User: The target is a DUF4019 domain-containing protein from Sphingomonadaceae.

Target sequence: MKRLGRYLMPFAAAAMLGGCNVQASIKEAEAEVGHFHHELDAGNWQAVWKGADPELRKAGTRAQFGQLLEAVHRKLGNVKSTKQVGWNANATTGGSFITVAMETTFERGSAAEQFVYRKGNADQLTLVGYHIQSEQMMVN

Starting minibinder sequence: QSPFDYENGILFVFKGKDGYYSSLYFDDGSSNTEIFKTEEELRERYPDFFEKYPNFEKFSFAQ

Backbone model:
């Protein structure tokens, strides 16, 4: 039997069980995005850097990270709202990773943001990557 | 009309540990990630995107 959605009760139960594991990780990642945005709005990129995964700190320098987040805050202002528009969950022998894509409305413009988290011991999520795409970031 | 729409989804491009990455997120929440050895290969894969966003590396911090 290969048809998706044909089994009302079993598919709902299976989707809930599989979906609950992935859904829990996605919800945890969205909570971490909220924490990130709170620190960003406070101008506290240093706390984001301190709490980040060691792999993020290998991607560049503390100064480069601070310059990026300071520019986001300066150019875009405070976060007004955010919504998850996609996700990816990747489990390997080298680690488990949760990626969430967000559409975020800031005071001065909209942005697409991508957050990559490692799922560590005790299901703690640590930031390993951050990407932002915004027209407002392109202006001086 | 999202400023970040590409075809049927939202495209992110970035430099990572093992090369240049693209992640395309579709409306159903599924995604596709590709890895390219050079920036030229990435730009050739998504030429219309890079007409709109030519300076992608200034907006990323990732392995």
């Amino acid at each position: 039997m290969k048809r998706l959605g044909r089994y009302l009760m079993p598919f709902a139960a299976a989707a809930m069980l599989g979906g609950c594991n992935v859904q829990a990780s996605i919800k945890e990642a969205e909570a971490e995005v909220g924490h990130f945005h709170h620190e960003l709005d406070a101008g506290n990129w240093q706390a984001v850097w301190k709490g980040a995964d060691p792999e993020l700190r290998k991607a560049g320098t503390r100064a480069q990270f601070g310059q990026l987040l300071e520019a986001v805050h300066r150019k875009l202002g405070n976060v007004k709202s955010t919504k998850q528009v996609g996700w990816n969950a990747n489990a390997t022998t080298g680690g488990s990773f949760i990626t969430v894509a967000m559409e975020t409305t800031f005071e001065r413009g909209s942005a697409a943001e991508q957050f990559v988290y490692r799922k560590g011991n005790a299901d703690q999520l640590t930031l390993v990557g951050y990407h932002i795409q915004s027209e407002q970031m392109m202006v001086n | 009309q999202s400023p970040f729409d590409y075809e049927n989804g939202i495209l992110f491009v970035f430099k990572g540990k093992d090369g240049y990455y693209s992640s395309l997120y579709f409306d159903d929440g599924s995604s596709n990630t590709e890895i390219f050895k050079t920036e030229e290969e990435l730009r050739e894969r998504y030429p219309d995107f890079f007409e709109k966003y030519p300076n992608f590396e200034k907006f990323s911090f990732a392995q």

All structures and binding effects discussed here are predictions, not measurements.

What does I10L do to the binder?

Advisor: It ranks about level with the start and is not kept. Isoleucine in strand 1 rests against target V85, whereas leucine meets target A112, apparently an even trade of hydrophobic contacts.

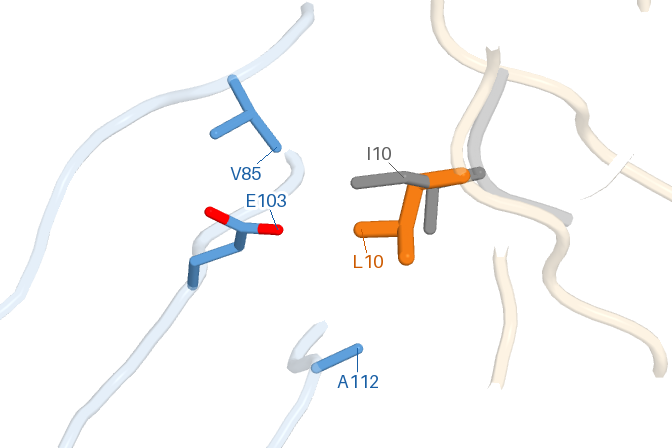
I10L, with the old side chain gray, the new one orange, and target V85, E103 and A112 blue. Only one of the repeated predictions is pictured each time, with dashes for its possible hydrogen bonds; only those that persist from model to model count as bonds in the text.

User: What about F4S?

Advisor: It is predicted to be harmless, and the start stays. This loop phenylalanine touches target A111, A112, Q133 and S134. Serine reaches only Q133, and binder V13 loses its backbone hydrogen bond to that residue. The contacts don't explain why these losses are tolerated.

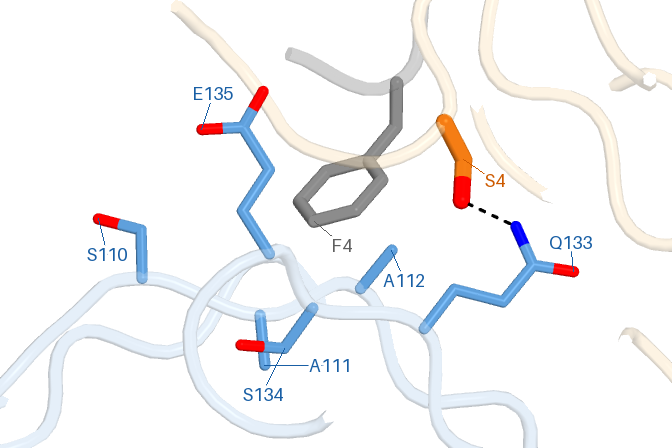
F4S beside target S110, A111, A112, Q133, S134 and E135.

User: And A62S?

Advisor: The calculation is indifferent, so alanine remains. Either residue in strand 4 only grazes the target around A59, V128 and G129.

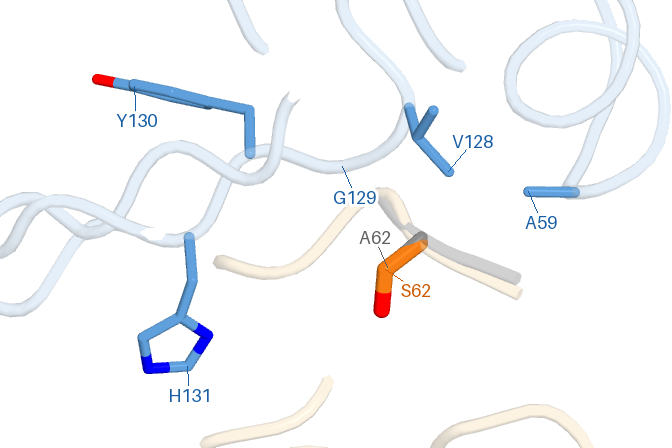
A62S with target A59 and V128 through H131.

User: How does Q63L fare?

Advisor: It ranks far higher and becomes the best design so far. Glutamine, ending strand 4, hydrogen-bonds to target E55 and lies against K58 and A59. With leucine the pose shifts: its side chain meets target Q64, F65 and L68, and its backbone pairs with that of Y130. Binder F12 gains target H131, while binder F59 loses its backbone bond to target I132. Settling into a largely hydrophobic patch probably outweighs the losses.

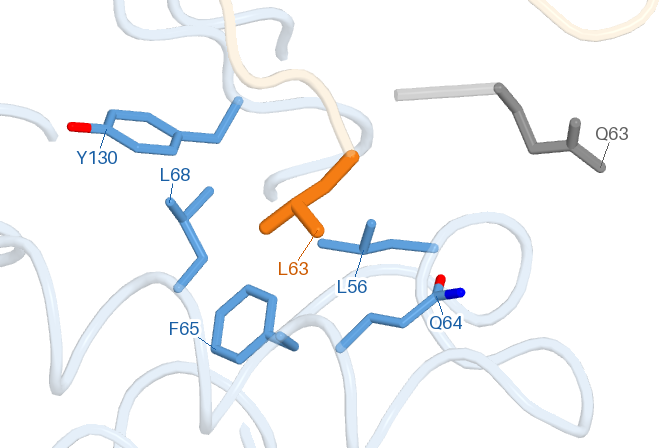
Q63L near target Q64, F65, L68 and Y130, with the old binder laid onto the new pose.

User: What happens on adding F59Y?

Advisor: It is predicted to improve binding and is carried forward. Both loop residues contact target Q133 and M138 and share a backbone hydrogen bond with S134. The hydroxyl may suit partly polar surroundings, but the unchanged contacts leave the gain unexplained.

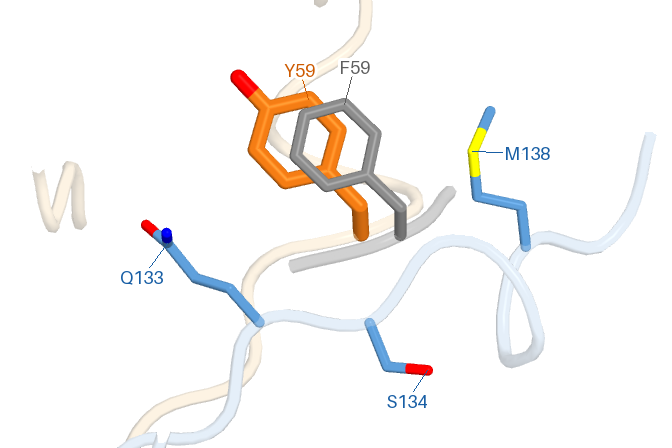
F59Y with target Q133, S134 and M138.

User: And Y25I?

Advisor: This variant is superior by the score, making Y25I/F59Y/Q63L the best design so far. Isoleucine in strand 2 gives up tyrosine's hydrogen bond to target Q114 but still touches G86, W87, A101 and Q114. New hydrogen bonds link the backbones of binder F26 and D27 to target W87, and that of binder G29 to target N88. A smaller, beta-branched side chain may let the strands pair more closely.

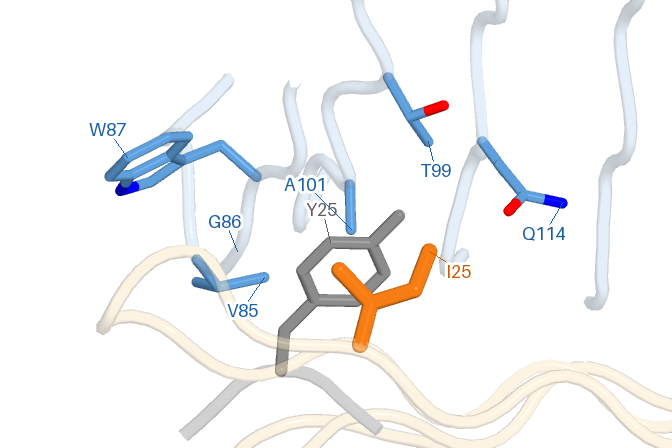
Y25I among target V85, G86, W87, T99, A101 and Q114.

User: Does S30D change anything?

Advisor: The ranking hardly moves, and serine stays. Both strand 3 residues merely brush target W87 and N88, so the charge probably has little to act on.

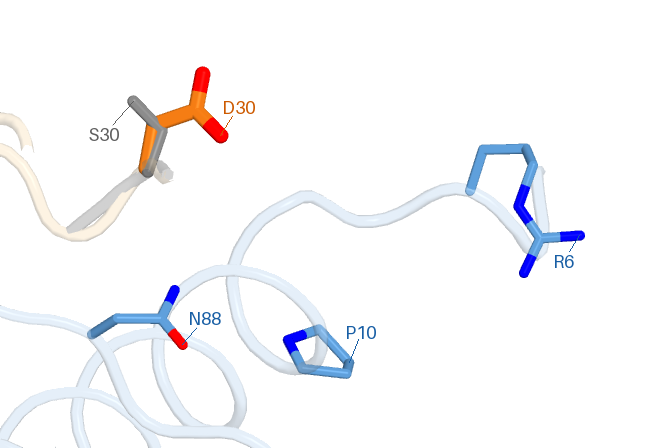
S30D with target R6, P10 and N88.

User: What about F26Y?

Advisor: It is neither favored nor disfavored, and is set aside. This strand 2 position bonds to target W87 backbone to backbone, which either aromatic residue can do.

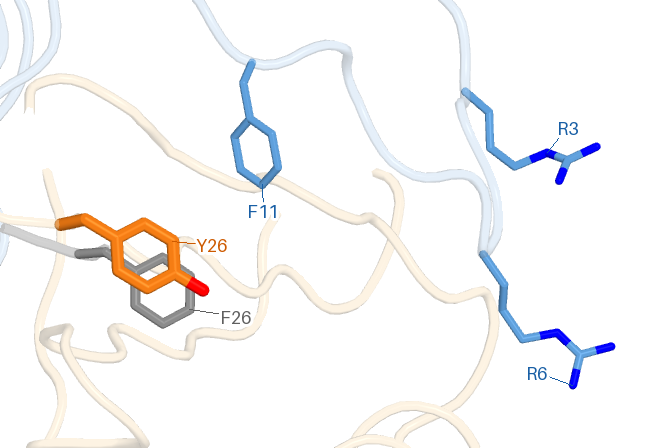
F26Y with target R3, R6 and F11.

User: What is the effect of N8V?

Advisor: It is predicted to impair binding severely and is rejected. Neither loop residue has a lasting contact with the target, yet the pose shifts. Direct contacts give no explanation, but asparagine adopts turn conformations that valine resists, so the loop's shape may be at stake.

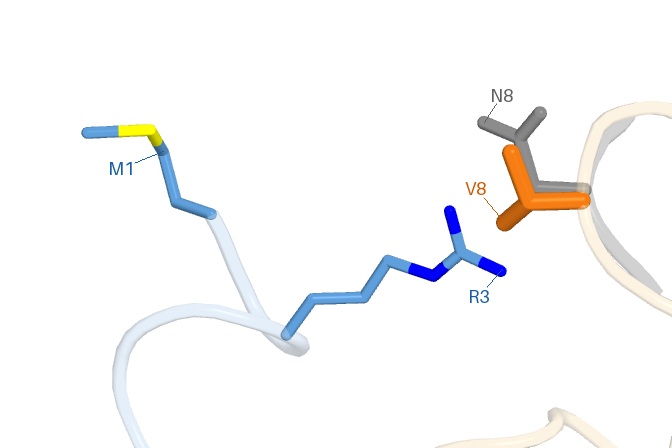
N8V with target M1 and R3.

User: And V13K?

Advisor: It ranks far lower, so valine stays. The backbone hydrogen bond from this strand 1 position to target Q133 survives, but the binder shifts. Binder F12 loses target H131, and binder Y59 switches its backbone pairing from target S134 to I132. A long, charged side chain may disturb the packing that aligns the binder's strands.

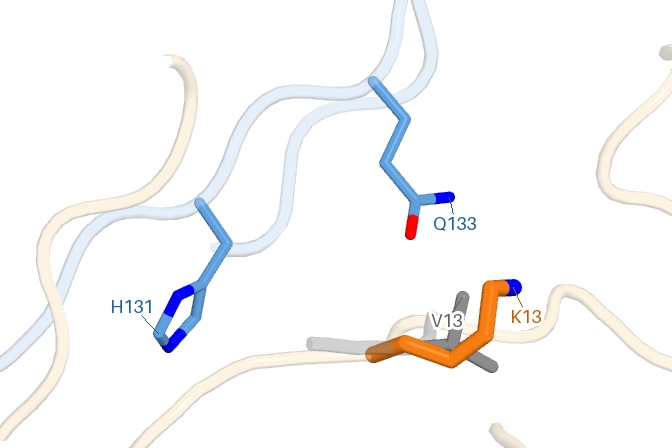
V13K beside target H131 and Q133.

User: How does D28W compare?

Advisor: It roughly ties with the best design so far and is not adopted. Like aspartate, tryptophan in this loop only skims target W87. Binder S30 gains a backbone bond to W87 while binder G29 loses its bond to target N88, changes that may cancel.

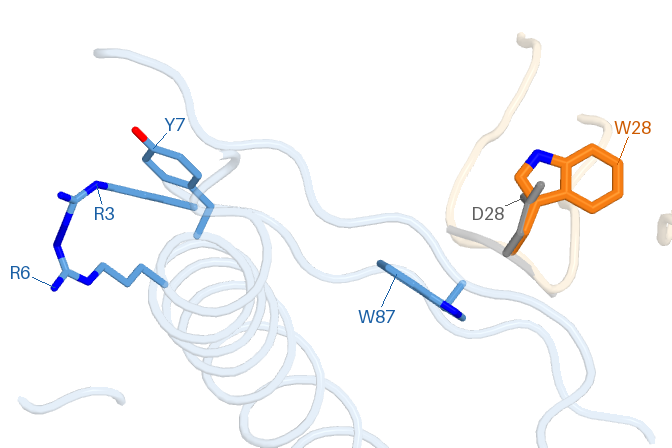
D28W with target R3, R6, Y7 and W87.

User: What about I10V?

Advisor: The predicted effect is neutral, and isoleucine remains. Valine still reaches target V85, suggesting that the extra carbon is dispensable.

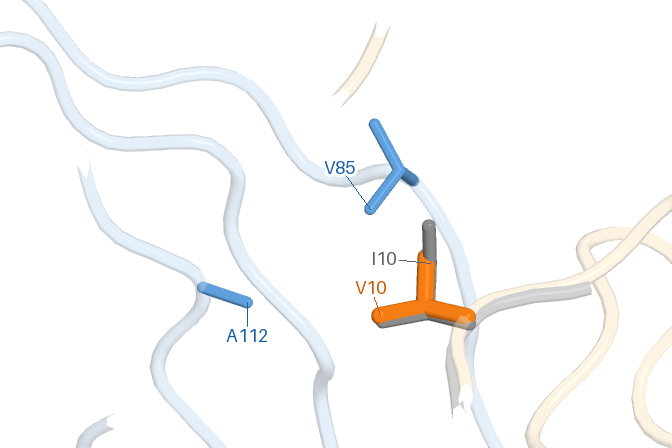
I10V with target V85 and A112.

User: And F12L?

Advisor: The calculation strongly disfavors it, and it is dropped. Phenylalanine in strand 1 spans target A101, A112, E113, Q114, H131 and Q133. Leucine loses A101, A112 and E113, and binder I25 also parts from target G86 and W87. The broad ring seems to cover this sheet surface as leucine cannot.

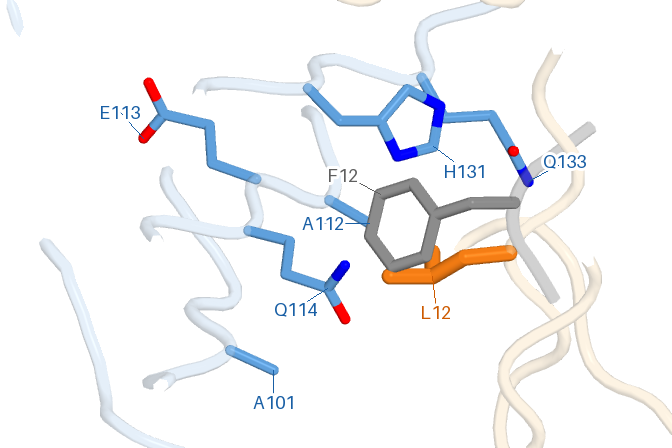
F12L among target A101, A112, E113, Q114, H131 and Q133.

User: What does D27E do?

Advisor: It is about equal by the score, so aspartate stays. The loop keeps its backbone hydrogen bond to target W87, and the longer side chain reaches V85 without evident benefit.

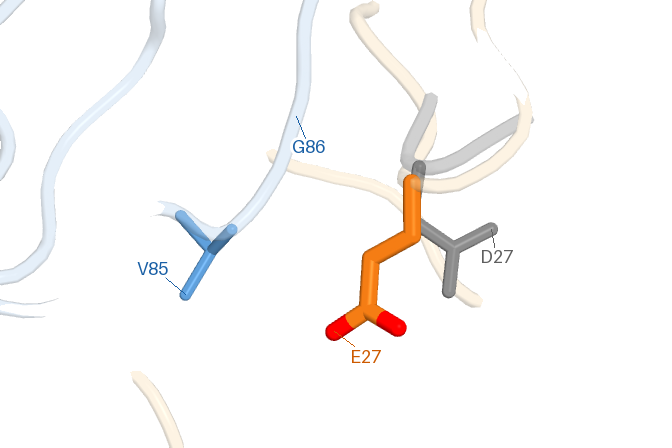
D27E beside target V85 and G86.

User: How about L63D?

Advisor: It is predicted to be harmful, and leucine is retained. Contacts with target F65, L68 and Y130 disappear, as does the backbone bond to Y130. In the shifted pose, aspartate sits near target E55, and binder Y59 loses its bond to target S134. Lost hydrophobic packing and repulsion between negative charges probably both contribute.

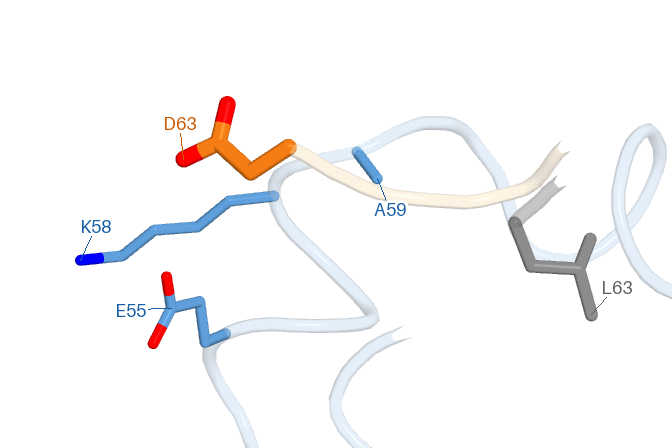
L63D near target E55, K58 and A59, with the old binder laid onto the new pose.

User: And F26D?

Advisor: It ranks about the same and is not taken up. The backbone bond to target W87 persists, and binder I10 gains target A101. Together with F26Y, this suggests that the side chain here matters little to the interface.

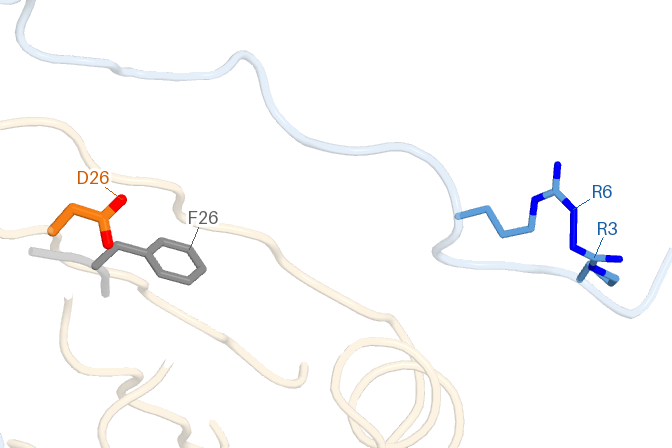
F26D with target R3 and R6.

User: What happens with P3Y?

Advisor: Predicted binding is essentially unchanged, so proline stays. This loop position trades target E103 for S110, and binder F4 picks up target E135, with no apparent net advantage.

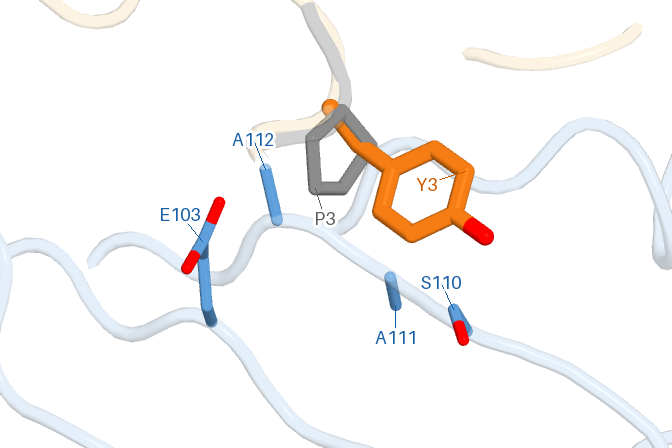
P3Y with target E103, S110, A111 and A112.

User: What about A62H?

Advisor: The calculation has no real preference, and alanine is kept. Both residues lean on target H131, while binder F61 loses contact with target I132 in the variant. The added bulk appears to buy nothing.

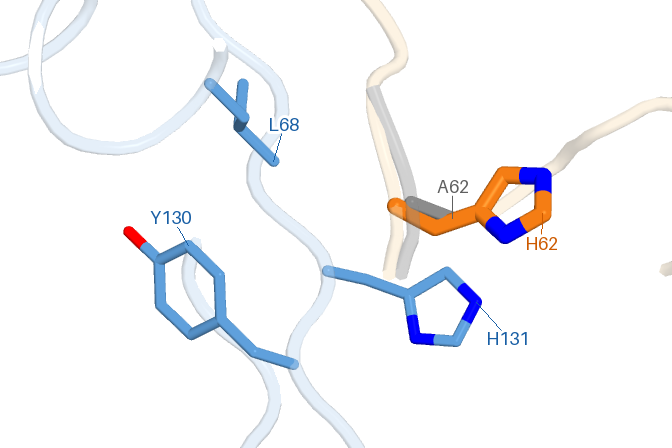
A62H with target L68, Y130 and H131.

User: And S60L?

Advisor: It is far inferior by the score and is discarded. Serine in strand 4 hydrogen-bonds to target H131 and touches Q133, whereas leucine finds no stable partner. Binder Y59 also loses target Q133 and S134, and binder L63 loses target L68. The small, polar side chain probably helps seat this whole stretch.

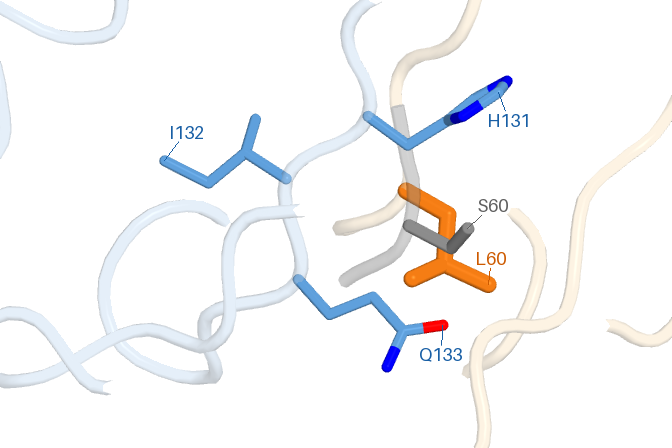
S60L beside target H131, I132 and Q133.

User: Which design is best overall?

Advisor: Y25I/F59Y/Q63L, which ranks far higher than the start and has a confidently predicted interface.

Final sequence: QSPFDYENGILFVFKGKDGYYSSLIFDDGSSNTEIFKTEEELRERYPDFFEKYPNFEKYSFAL

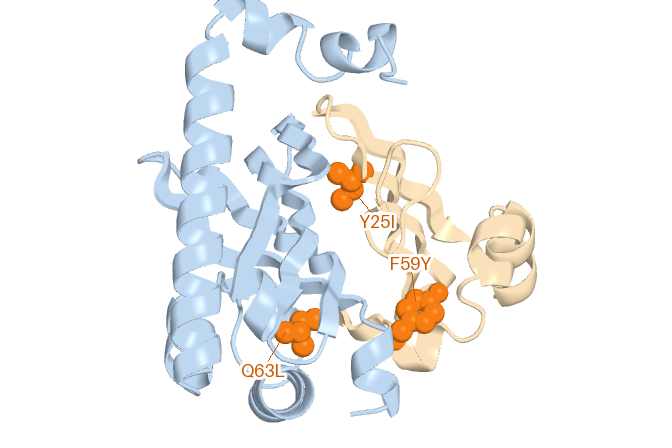
The final complex, with the target pale blue, the binder pale orange, and the side chains that differ from the start as orange spheres.

User: What does this target want from a binder?

Advisor: The predictions favor backbone pairing with the target at W87 and along Y130 to S134, supported by well-fitted side chains. On the binder, that means a broad aromatic ring at 12 over target A101 and A112, compact isoleucine at 25 beside target W87, and hydrophobic leucine at 63 against target F65 and L68. They also favor tyrosine at 59 and serine at 60, which hydrogen-bonds to target H131. Binder F61 contacts target L68, I132 and M137, although no variant tests it.

The calculation disfavors leucine at binder positions 12 and 60, negative charge at 63, lysine at 13 and valine at 8, even though that last position has no lasting target contact. Binder positions 3, 4, 10, 26, 27, 28, 30 and 62 tolerate the substitutions tried, with no predicted gain.